Designing a nanobody against extracellular matrix protein 1

The target is extracellular matrix protein 1 from Cypriniformes, possibly a single domain of it: MVWTSTILSILILQFISLGGGQNTDPDVLLKSSFPPAQPSLMNLNAICLHGSGRARYPASIFPPSGYAYARRAGNAVNRLEAWFSQCCNEDVARGNGEILCCAKQAWEAALSQFCTEEFSTMTMPHECCERRGEDRWNCFTTQAPNPYYKSLPGNLAPVVPADRIFTWDPNTC

The starting nanobody (VHH), numbered sequentially along the chain like the target: DVQLQASGGGSVQAGGSLRLSCVASQNVSDFKSVGWYRQVPGSQRERVALIKDDKITYAGSVEGRFTISRDNAKNSIYLQMNNLKPEDSAVYYCRAREGLIYWGQGTQVTVSS

Here is the predicted structure of the unmutated complex.
Amino acid sequence: MVWTSTILSILILQFISLGGGQNTDPDVLLKSSFPPAQPSLMNLNAICLHGSGRARYPASIFPPSGYAYARRAGNAVNRLEAWFSQCCNEDVARGNGEILCCAKQAWEAALSQFCTEEFSTMTMPHECCERRGEDRWNCFTTQAPNPYYKSLPGNLAPVVPADRIFTWDPNTC
Amino acid sequence: DVQLQASGGGSVQAGGSLRLSCVASQNVSDFKSVGWYRQVPGSQRERVALIKDDKITYAGSVEGRFTISRDNAKNSIYLQMNNLKPEDSAVYYCRAREGLIYWGQGTQVTVSS
Repeated sequence: MVWTSTILSILILQFISLGGGQNTDPDVLLKSSFPPAQPSLMNLNAICLHGSGRARYPASIFPPSGYAYARRAGNAVNRLEAWFSQCCNEDVARGNGEILCCAKQAWEAALSQFCTEEFSTMTMPHECCERRGEDRWNCFTTQAPNPYYKSLPGNLAPVVPADRIFTWDPNTC
Repeated sequence: DVQLQASGGGSVQAGGSLRLSCVASQNVSDFKSVGWYRQVPGSQRERVALIKDDKITYAGSVEGRFTISRDNAKNSIYLQMNNLKPEDSAVYYCRAREGLIYWGQGTQVTVSS
């Protein structure tokens, strides 16, 4: 069980590291990470502590063309992880309630940006993006493959800077 | 759940010394960062000293006078405060962080001129 997950994780990381330009199905690469889980008190410790061990999806792992959905989903993960790092920063929040509030707003912002990008294409958008309000968030939450934000053992994710500025409103917490 | 118990506060004359202690209910070496903060009524809590990834930083107003340390065998974090000044009077709080932040209860330090 645990050792089989470790072996698979190592092989996936090795393929990513060795496979610049390899023809790997990007939708398979994202199945373990997208959509990202809604932040909660149950996963917040892992969000802040284990971010460097979770996957990132730099543009270089995708073929030059095609796979537009996988790129958008990967970008959402990259943005969210960068914004989690911002929320978890030693100098930003004084307490866990503020960290959680920041993380929830980051999660909604990353998925809202993803949905904006989904609607800007000629193809059918992600099914959750067609829902409104809490139904949208519940849809993403129920599809999240990693609800506890577990890291891949031995993984050290590449730094992928956010391509968007993120700010959050502590007054809406 | 992590518990932190701060102690060692008290009253002292200017130029004196105090040593604050903070005992954690879990292994101190597991925290990403540990530190001491202080607060004067009506002000925000300010960082005094921090150990993060084995790097130590101090607020400028205390550098050279205060020393933070930890003792993993005793699950304890210390703040040695030397050459105390009246402006060091505050409630001092220890803080530990893994992913989440944990605060100790405050301990009062009063420095009289």

Every structure and outcome here comes from computer prediction, and none has been measured in a laboratory.

1. What does Ile101Leu do in the binder's CDR3? Predicted affinity decreases. Ile101 lies against the target's Gly95 and Ile99, and its backbone hydrogen-bonds to target Asn96. Leucine is just as large and hydrophobic, but branches farther from the backbone. The variant cannot be placed reliably on the target, so its contacts offer no explanation. The starting design remains the parent sequence.

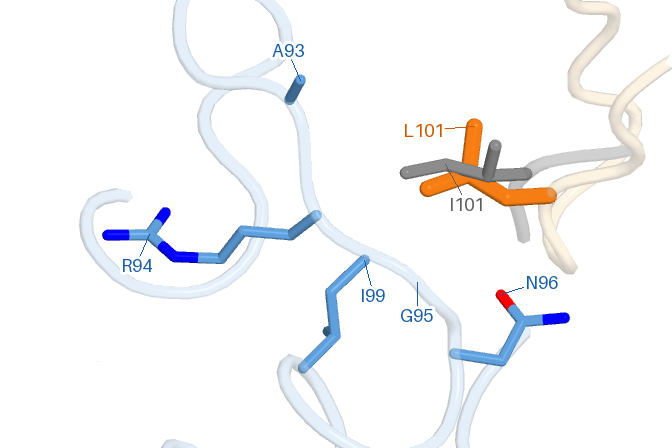
Ile101Leu near target Gly95, Asn96 and Ile99, with the old side chain in gray, the new one in orange and the target's residues in blue. Here and below, any dashes link polar atoms that lie close in one sampled model; the text goes by what most predictions agree on, which may be fewer bonds.

2. How does Leu50Arg/Glu98Tyr/Ile101Leu, spanning CDR2 and CDR3, compare? Predicted affinity increases greatly. Leu50 has no lasting contact with the target, whereas Arg50 forms salt bridges with its acidic loop residues Glu90 and Asp91. Glu98 rests against target Asn45; Tyr98 hydrogen-bonds to that residue through its backbone and reaches the hydrophobic Leu49 on a target helix. Leu101 keeps the contacts of Ile101, and binder Lys52 gains bonds to target Asn89 and Asp91. Better matching of both charge and hydrophobic surface probably contributes, though the substitutions are not separated here. This variant becomes the parent sequence.

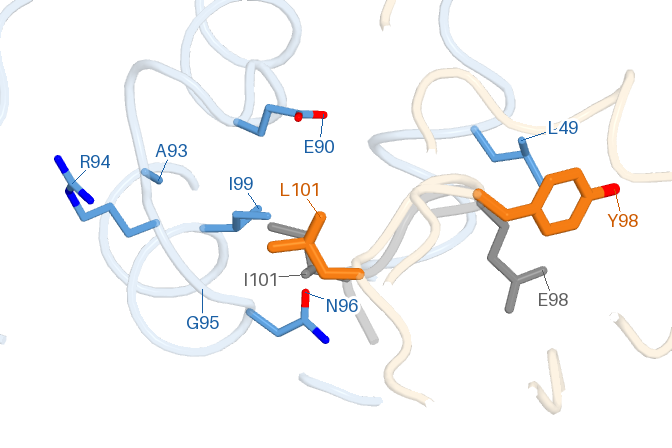
Ile101Leu and Glu98Tyr, with target Leu49, Glu90, Gly95, Asn96 and Ile99.

3. What follows from Arg50Leu/Tyr98Glu/Leu101Val? There is a large decrease in predicted affinity, and no dependable binding arrangement emerges. Positions 50 and 98 revert to their starting residues, removing the charge that pairs with target Glu90 and Asp91 and the ring that meets target Leu49. Valine also shortens the side chain facing target Gly95 and Ile99. Any of these could be responsible, and none is kept.

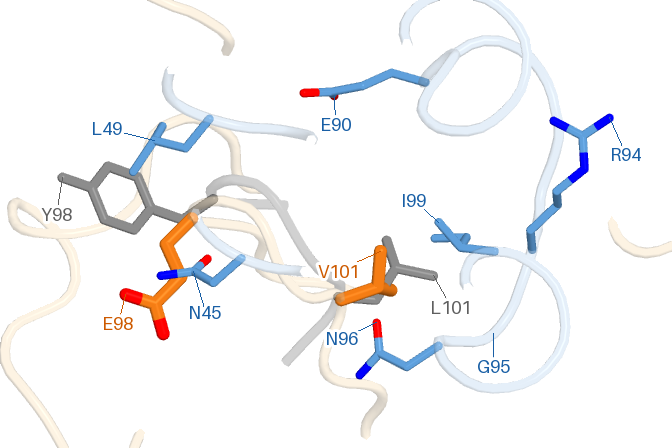
Leu101Val and Tyr98Glu, with target Asn45, Leu49, Gly95, Asn96 and Ile99.

4. How does the binder fare with Leu100Ala/Leu101Ile in CDR3? Predicted affinity decreases sharply. In the parent sequence, Leu100 nestles among the target's helical residues Leu44, Asn45, Asn96 and Ile99. Alanine's methyl group is probably too small to fill that space, but the variant's position on the target is uncertain, and the return to Ile101 may also play a part. The parent sequence stands.

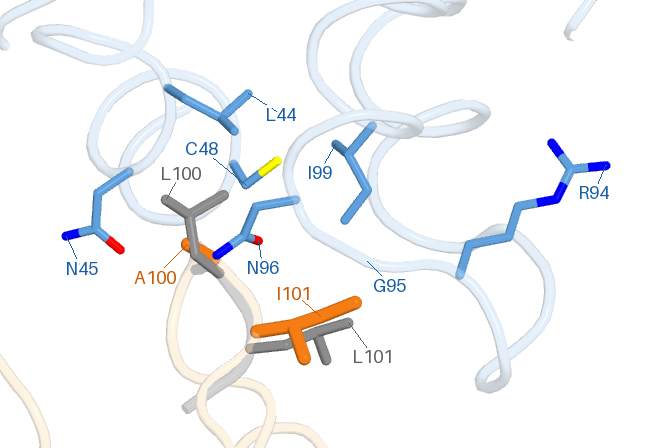
Leu101Ile and Leu100Ala, with target Leu44, Asn45, Gly95, Asn96 and Ile99.

5. What happens with Tyr98Gly/Leu100Trp? The result is a steep decrease in predicted affinity, with no trustworthy model of the complex. Glycine removes the side chain that covers target Leu49 and makes CDR3 more flexible. Tryptophan puts a bulky double ring where leucine fits beside target Leu44 and Asn45. Lost packing, crowding or both could be the cause, and neither substitution is retained.

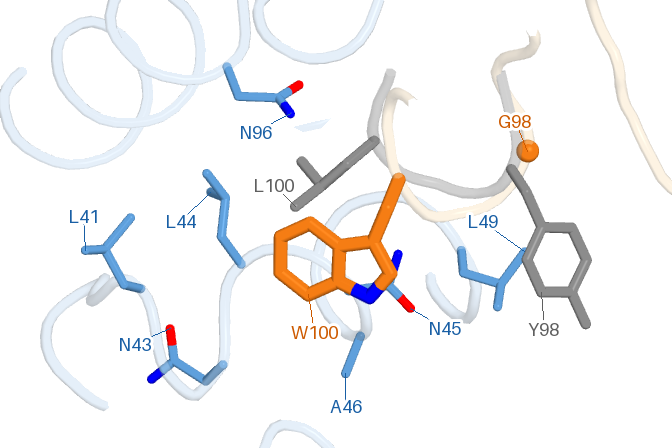
Leu100Trp and Tyr98Gly laid onto the parent's pose, near target Leu44, Asn45, Leu49 and Asn96.

6. What is the effect of Lys52Thr/Tyr98Phe, in CDR2 and CDR3? Predicted affinity decreases by a wide margin. Lys52 hydrogen-bonds to target Asn89 and forms a salt bridge with target Asp91, while the short, neutral Thr52 holds no consistent contact. Phe98 still meets target Leu49 but lacks the backbone hydrogen bond to target Asn45. Binder Ser33 and Arg50 also lose their bonds to target Glu90. A looser hold on the acidic loop is a plausible cause, although the missing tyrosine hydroxyl may matter too. The parent sequence is unchanged.

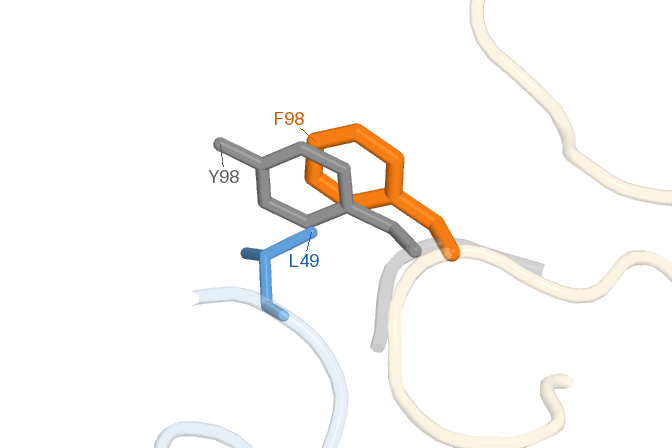
Tyr98Phe beside target Leu49.

7. Where does Leu100Ile/Tyr102Phe in CDR3 lead? It increases predicted affinity. Like leucine, Ile100 touches target Leu44, Asn45 and Asn96, but it trades target Ile99 for Cys48 and adds a backbone hydrogen bond to Asn45. Phe102 lacks the hydrogen bond that Tyr102 makes to target Asn45 and only grazes that residue. Isoleucine's branch near the backbone may suit this helix better, though the gain belongs to the pair. Both substitutions enter the parent sequence.

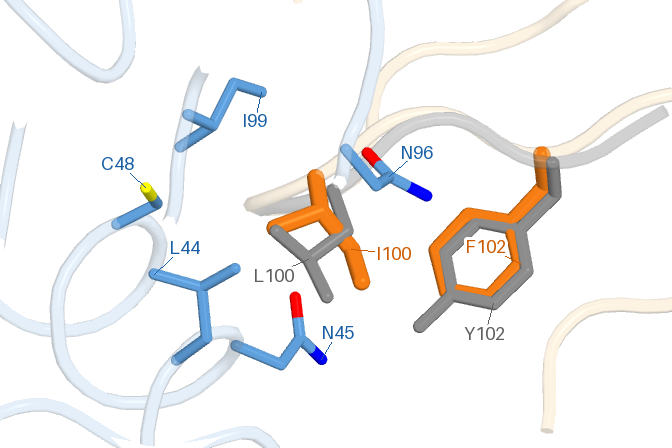
Leu100Ile and Tyr102Phe, with target Leu44, Asn45, Cys48, Asn96 and Ile99.

8. What comes of Ser33Gly/Gly99Ser/Ile100Thr, in CDR1 and CDR3? Predicted affinity undergoes a large decrease, and the binder has no well-defined placement. Glycine removes the hydroxyl with which Ser33 can hydrogen-bond to target Glu90. Serine adds a side chain where binder Gly99 skims target Asn45, Cys48 and Leu49. Threonine branches like isoleucine but is smaller and polar, so it may fit poorly beside target Leu44 and Cys48. Their individual effects cannot be told apart here, and all are set aside.

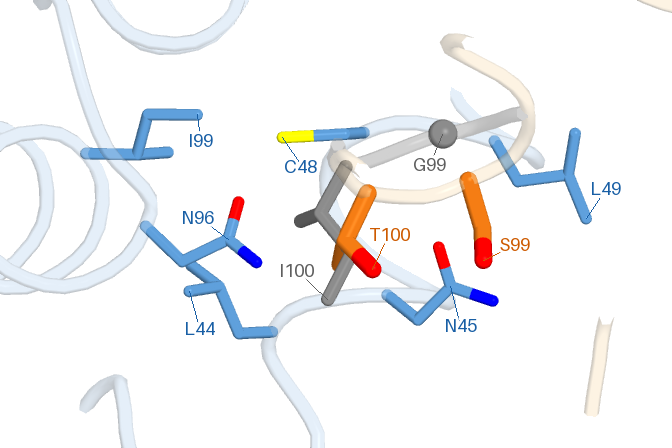
Ile100Thr and Gly99Ser laid onto the parent's pose, near target Leu44, Asn45, Cys48 and Leu49.

9. How does Lys52Ile/Arg97Tyr/Gly99Leu perform? Predicted affinity decreases strongly. The variant gives up the charge of Lys52, which pairs with target Asp91, and that of CDR3's Arg97, which pairs with target Glu90 and hydrogen-bonds to the backbone of target Cys88. It also places a sizable side chain at binder position 99, close to the helix bearing target Cys48. With no credible arrangement of the complex, the damage cannot be traced to one substitution. The parent sequence stays.

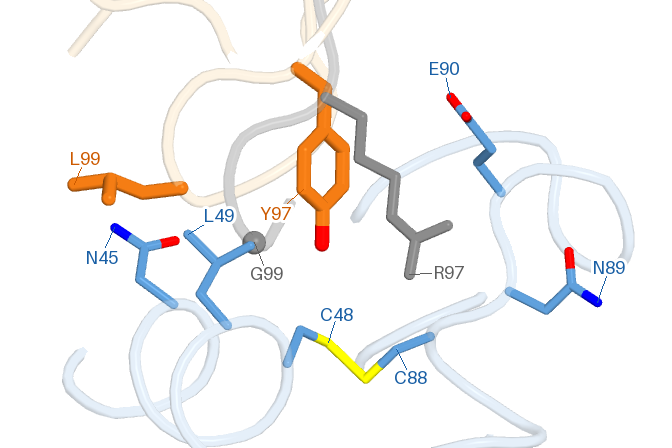
Arg97Tyr and Gly99Leu, with target Asn45, Cys48, Leu49, Cys88 and Glu90.

10. What does Arg50Tyr do on its own? This substitution brings a large decrease in predicted affinity. Arg50 forms salt bridges with target Glu90 and Asp91, whereas Tyr50 merely brushes Asp91. Tyrosine is large and can hydrogen-bond, but it is uncharged. Since leucine here also fails to engage the target, the acidic loop appears to need a positive charge at this position more than bulk. Arg50 is retained.

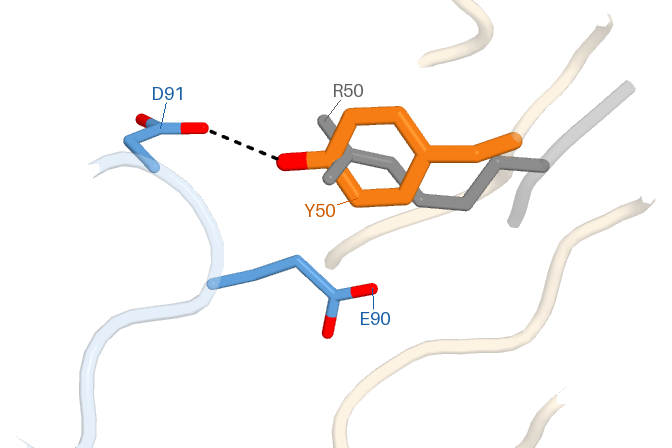
Arg50Tyr beside target Glu90 and Asp91.

11. And what about Tyr98Thr? Predicted affinity decreases substantially. Thr98 hydrogen-bonds to target Asn45 but gives up tyrosine's contact with target Leu49. Elsewhere, binder Lys52 loses its bonds to target Asn89 and Asp91, while binder Arg47, in the framework, gains a salt bridge to Asp91. The new polar contacts do not compensate, which suggests that covering Leu49 with a large ring is worth more than an extra hydrogen bond. The parent sequence keeps Tyr98.

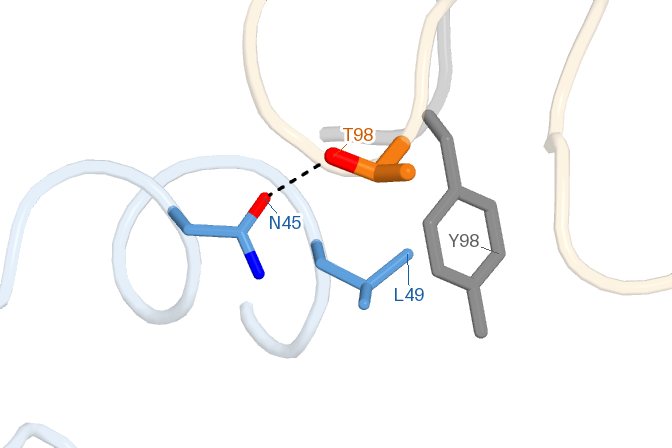
Tyr98Thr with target Asn45 and Leu49.

12. How does the design respond to Arg97Met? Predicted affinity increases. Arginine's salt bridge to target Glu90 and its hydrogen bond to the backbone of target Cys88 are replaced by methionine lying along target Cys88, Asn89 and Glu90. Binder Arg50 and Arg95 can still pair with Glu90, so another positive charge may add little. A long, flexible, neutral side chain can follow the loop without the cost of stripping water from a charged group. Met97 is carried into the parent sequence.

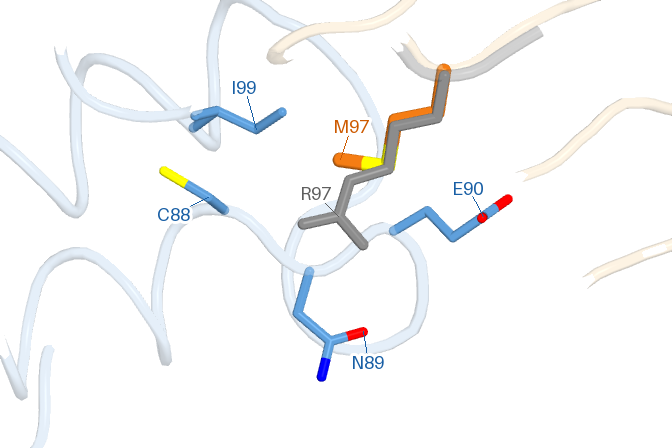
Arg97Met with target Cys88, Asn89 and Glu90.

13. What does Ile100Leu/Leu101Val produce? It gives a large decrease in predicted affinity. Leu100 keeps the backbone hydrogen bond to target Asn45 but touches target Ile99 in place of Cys48. Val101 keeps the backbone hydrogen bond to target Asn96 but no longer lies against target Gly95. Because those bonds survive, the loss probably reflects side-chain fit, which can shift even among similar hydrophobic residues. Neither substitution is adopted.

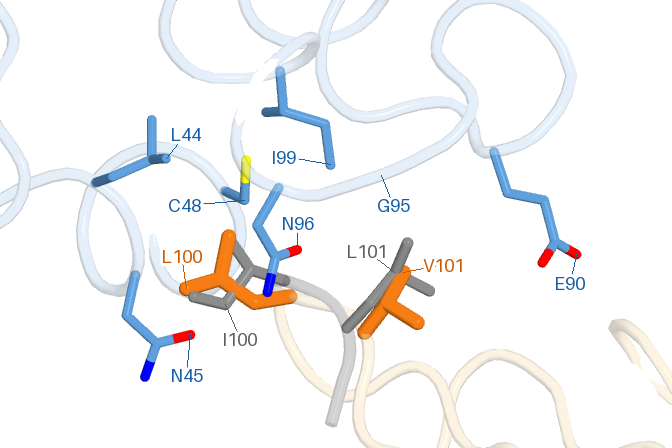
Ile100Leu and Leu101Val, with target Leu44, Asn45, Cys48, Gly95, Asn96 and Ile99.

14. What happens when Gly99Ser is made alone? Predicted affinity decreases greatly, and the binder cannot be positioned with any certainty. Binder Gly99 makes only glancing contact with target Asn45, Cys48 and Leu49, yet every variant so far that replaces it fares much worse. There may be no room for a side chain, or CDR3 may need a backbone turn that glycine adopts most easily. The glycine remains.

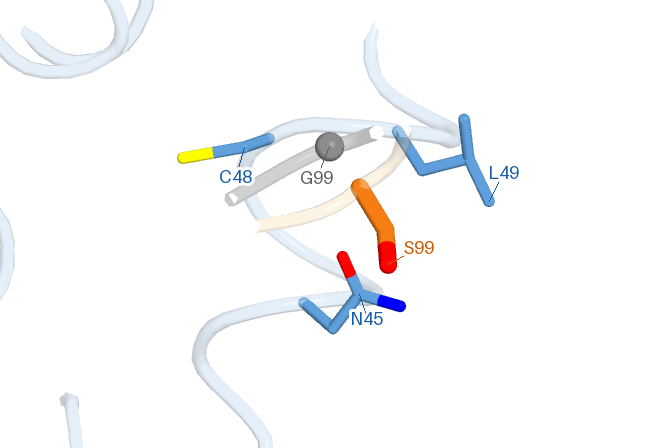
Gly99Ser laid onto the parent's pose, near target Asn45, Cys48 and Leu49.

15. How does Lys52Asp/Leu101Ile compare with the parent sequence? Predicted affinity shows a steep decrease. Lys52 forms a salt bridge with target Asp91, while Asp52 sets a negative charge near the likewise negative target Glu90. Ile101 keeps leucine's contacts and adds target Ile99, but binder Ile100 loses touch with target Cys48. Charge repulsion is the likelier cause, although the pair does not isolate it. Both substitutions are dropped.

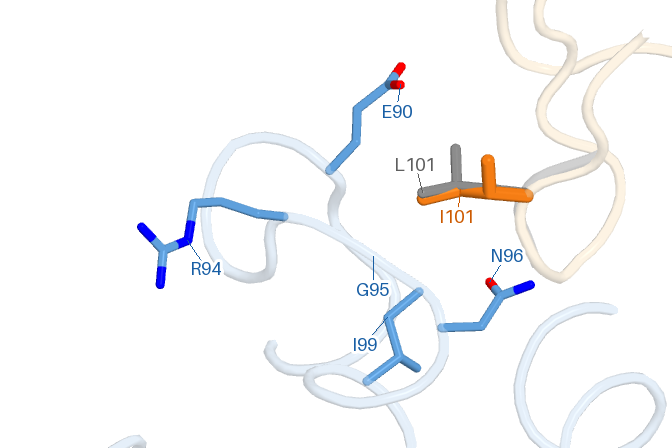
Leu101Ile with target Gly95, Asn96 and Ile99.

16. What is the result of Met97Val? Predicted affinity decreases. Val97 still touches target Glu90 but loses methionine's contacts with target Cys88 and Asn89, and a new salt bridge from binder Lys52 to Glu90 does not make up the difference. Both side chains are nonpolar, so methionine's length and flexibility seem to be what count. Met97 is kept.

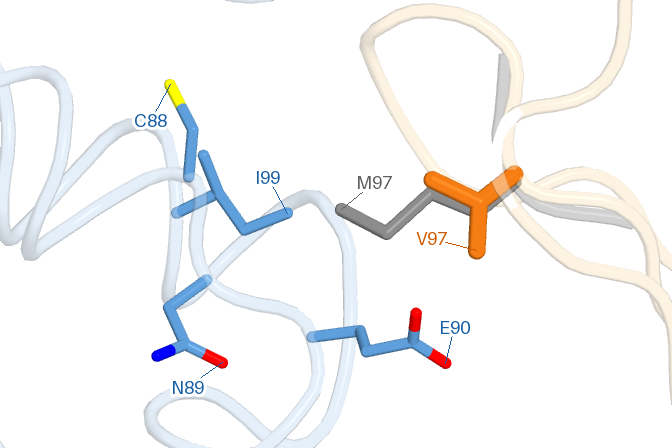
Met97Val with target Cys88, Asn89 and Glu90.

The best design overall is variant 12, which carries Leu50Arg/Arg97Met/Glu98Tyr/Leu100Ile/Ile101Leu/Tyr102Phe. Its interface is confidently modelled, and its predicted affinity is far higher than that of the starting design.

Its sequence is: DVQLQASGGGSVQAGGSLRLSCVASQNVSDFKSVGWYRQVPGSQRERVARIKDDKITYAGSVEGRFTISRDNAKNSIYLQMNNLKPEDSAVYYCRAMYGILFWGQGTQVTVSS

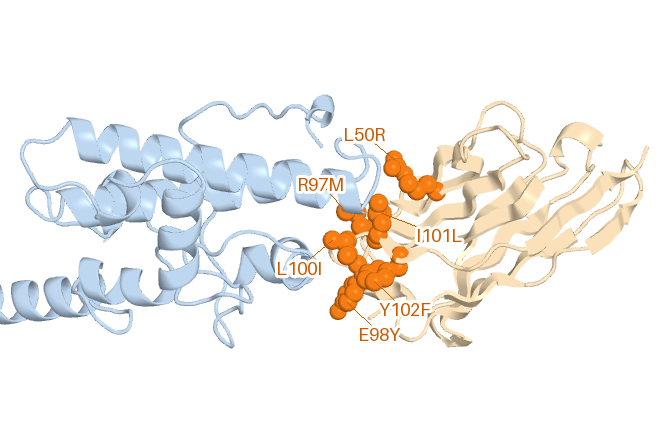
The whole final complex, with the target in pale blue, the binder in pale orange and the side chains that differ from the start as orange spheres.

What does this target want from a binder? At its acidic loop, the predictions favor positive charge. Binder Arg50 pairs with both Glu90 and Asp91 of the target, supported by Arg47 and Lys52 at Asp91 and by Arg95 and the hydrogen-bonding Ser33 at Glu90. Binder position 97 is the exception, where a long, neutral methionine does better than either arginine or valine.

At the target's helices, the predictions favor a closely shaped, hydrophobic CDR3. Tyr98 covers target Leu49, Gly99 stays free of a side chain, Ile100 fits among target Leu44, Asn45, Cys48 and Asn96, and Leu101 lies over target Gly95. Backbone hydrogen bonds from binder positions 100 and 101 to target Asn45 and Asn96 secure this stretch. The support for Ile100, Leu101 and Phe102 comes only from combined substitutions, and Leu101 alone lowers predicted affinity in the starting design, so its value may depend on its neighbors.

The predictions argue most clearly against removing the charge at binder position 50, shrinking Tyr98 or Met97, and replacing Gly99. With less certainty, because other residues change at the same time, they also disfavor a neutral or acidic residue at 52, a tiny, polar or very bulky one at 100, and valine at 101.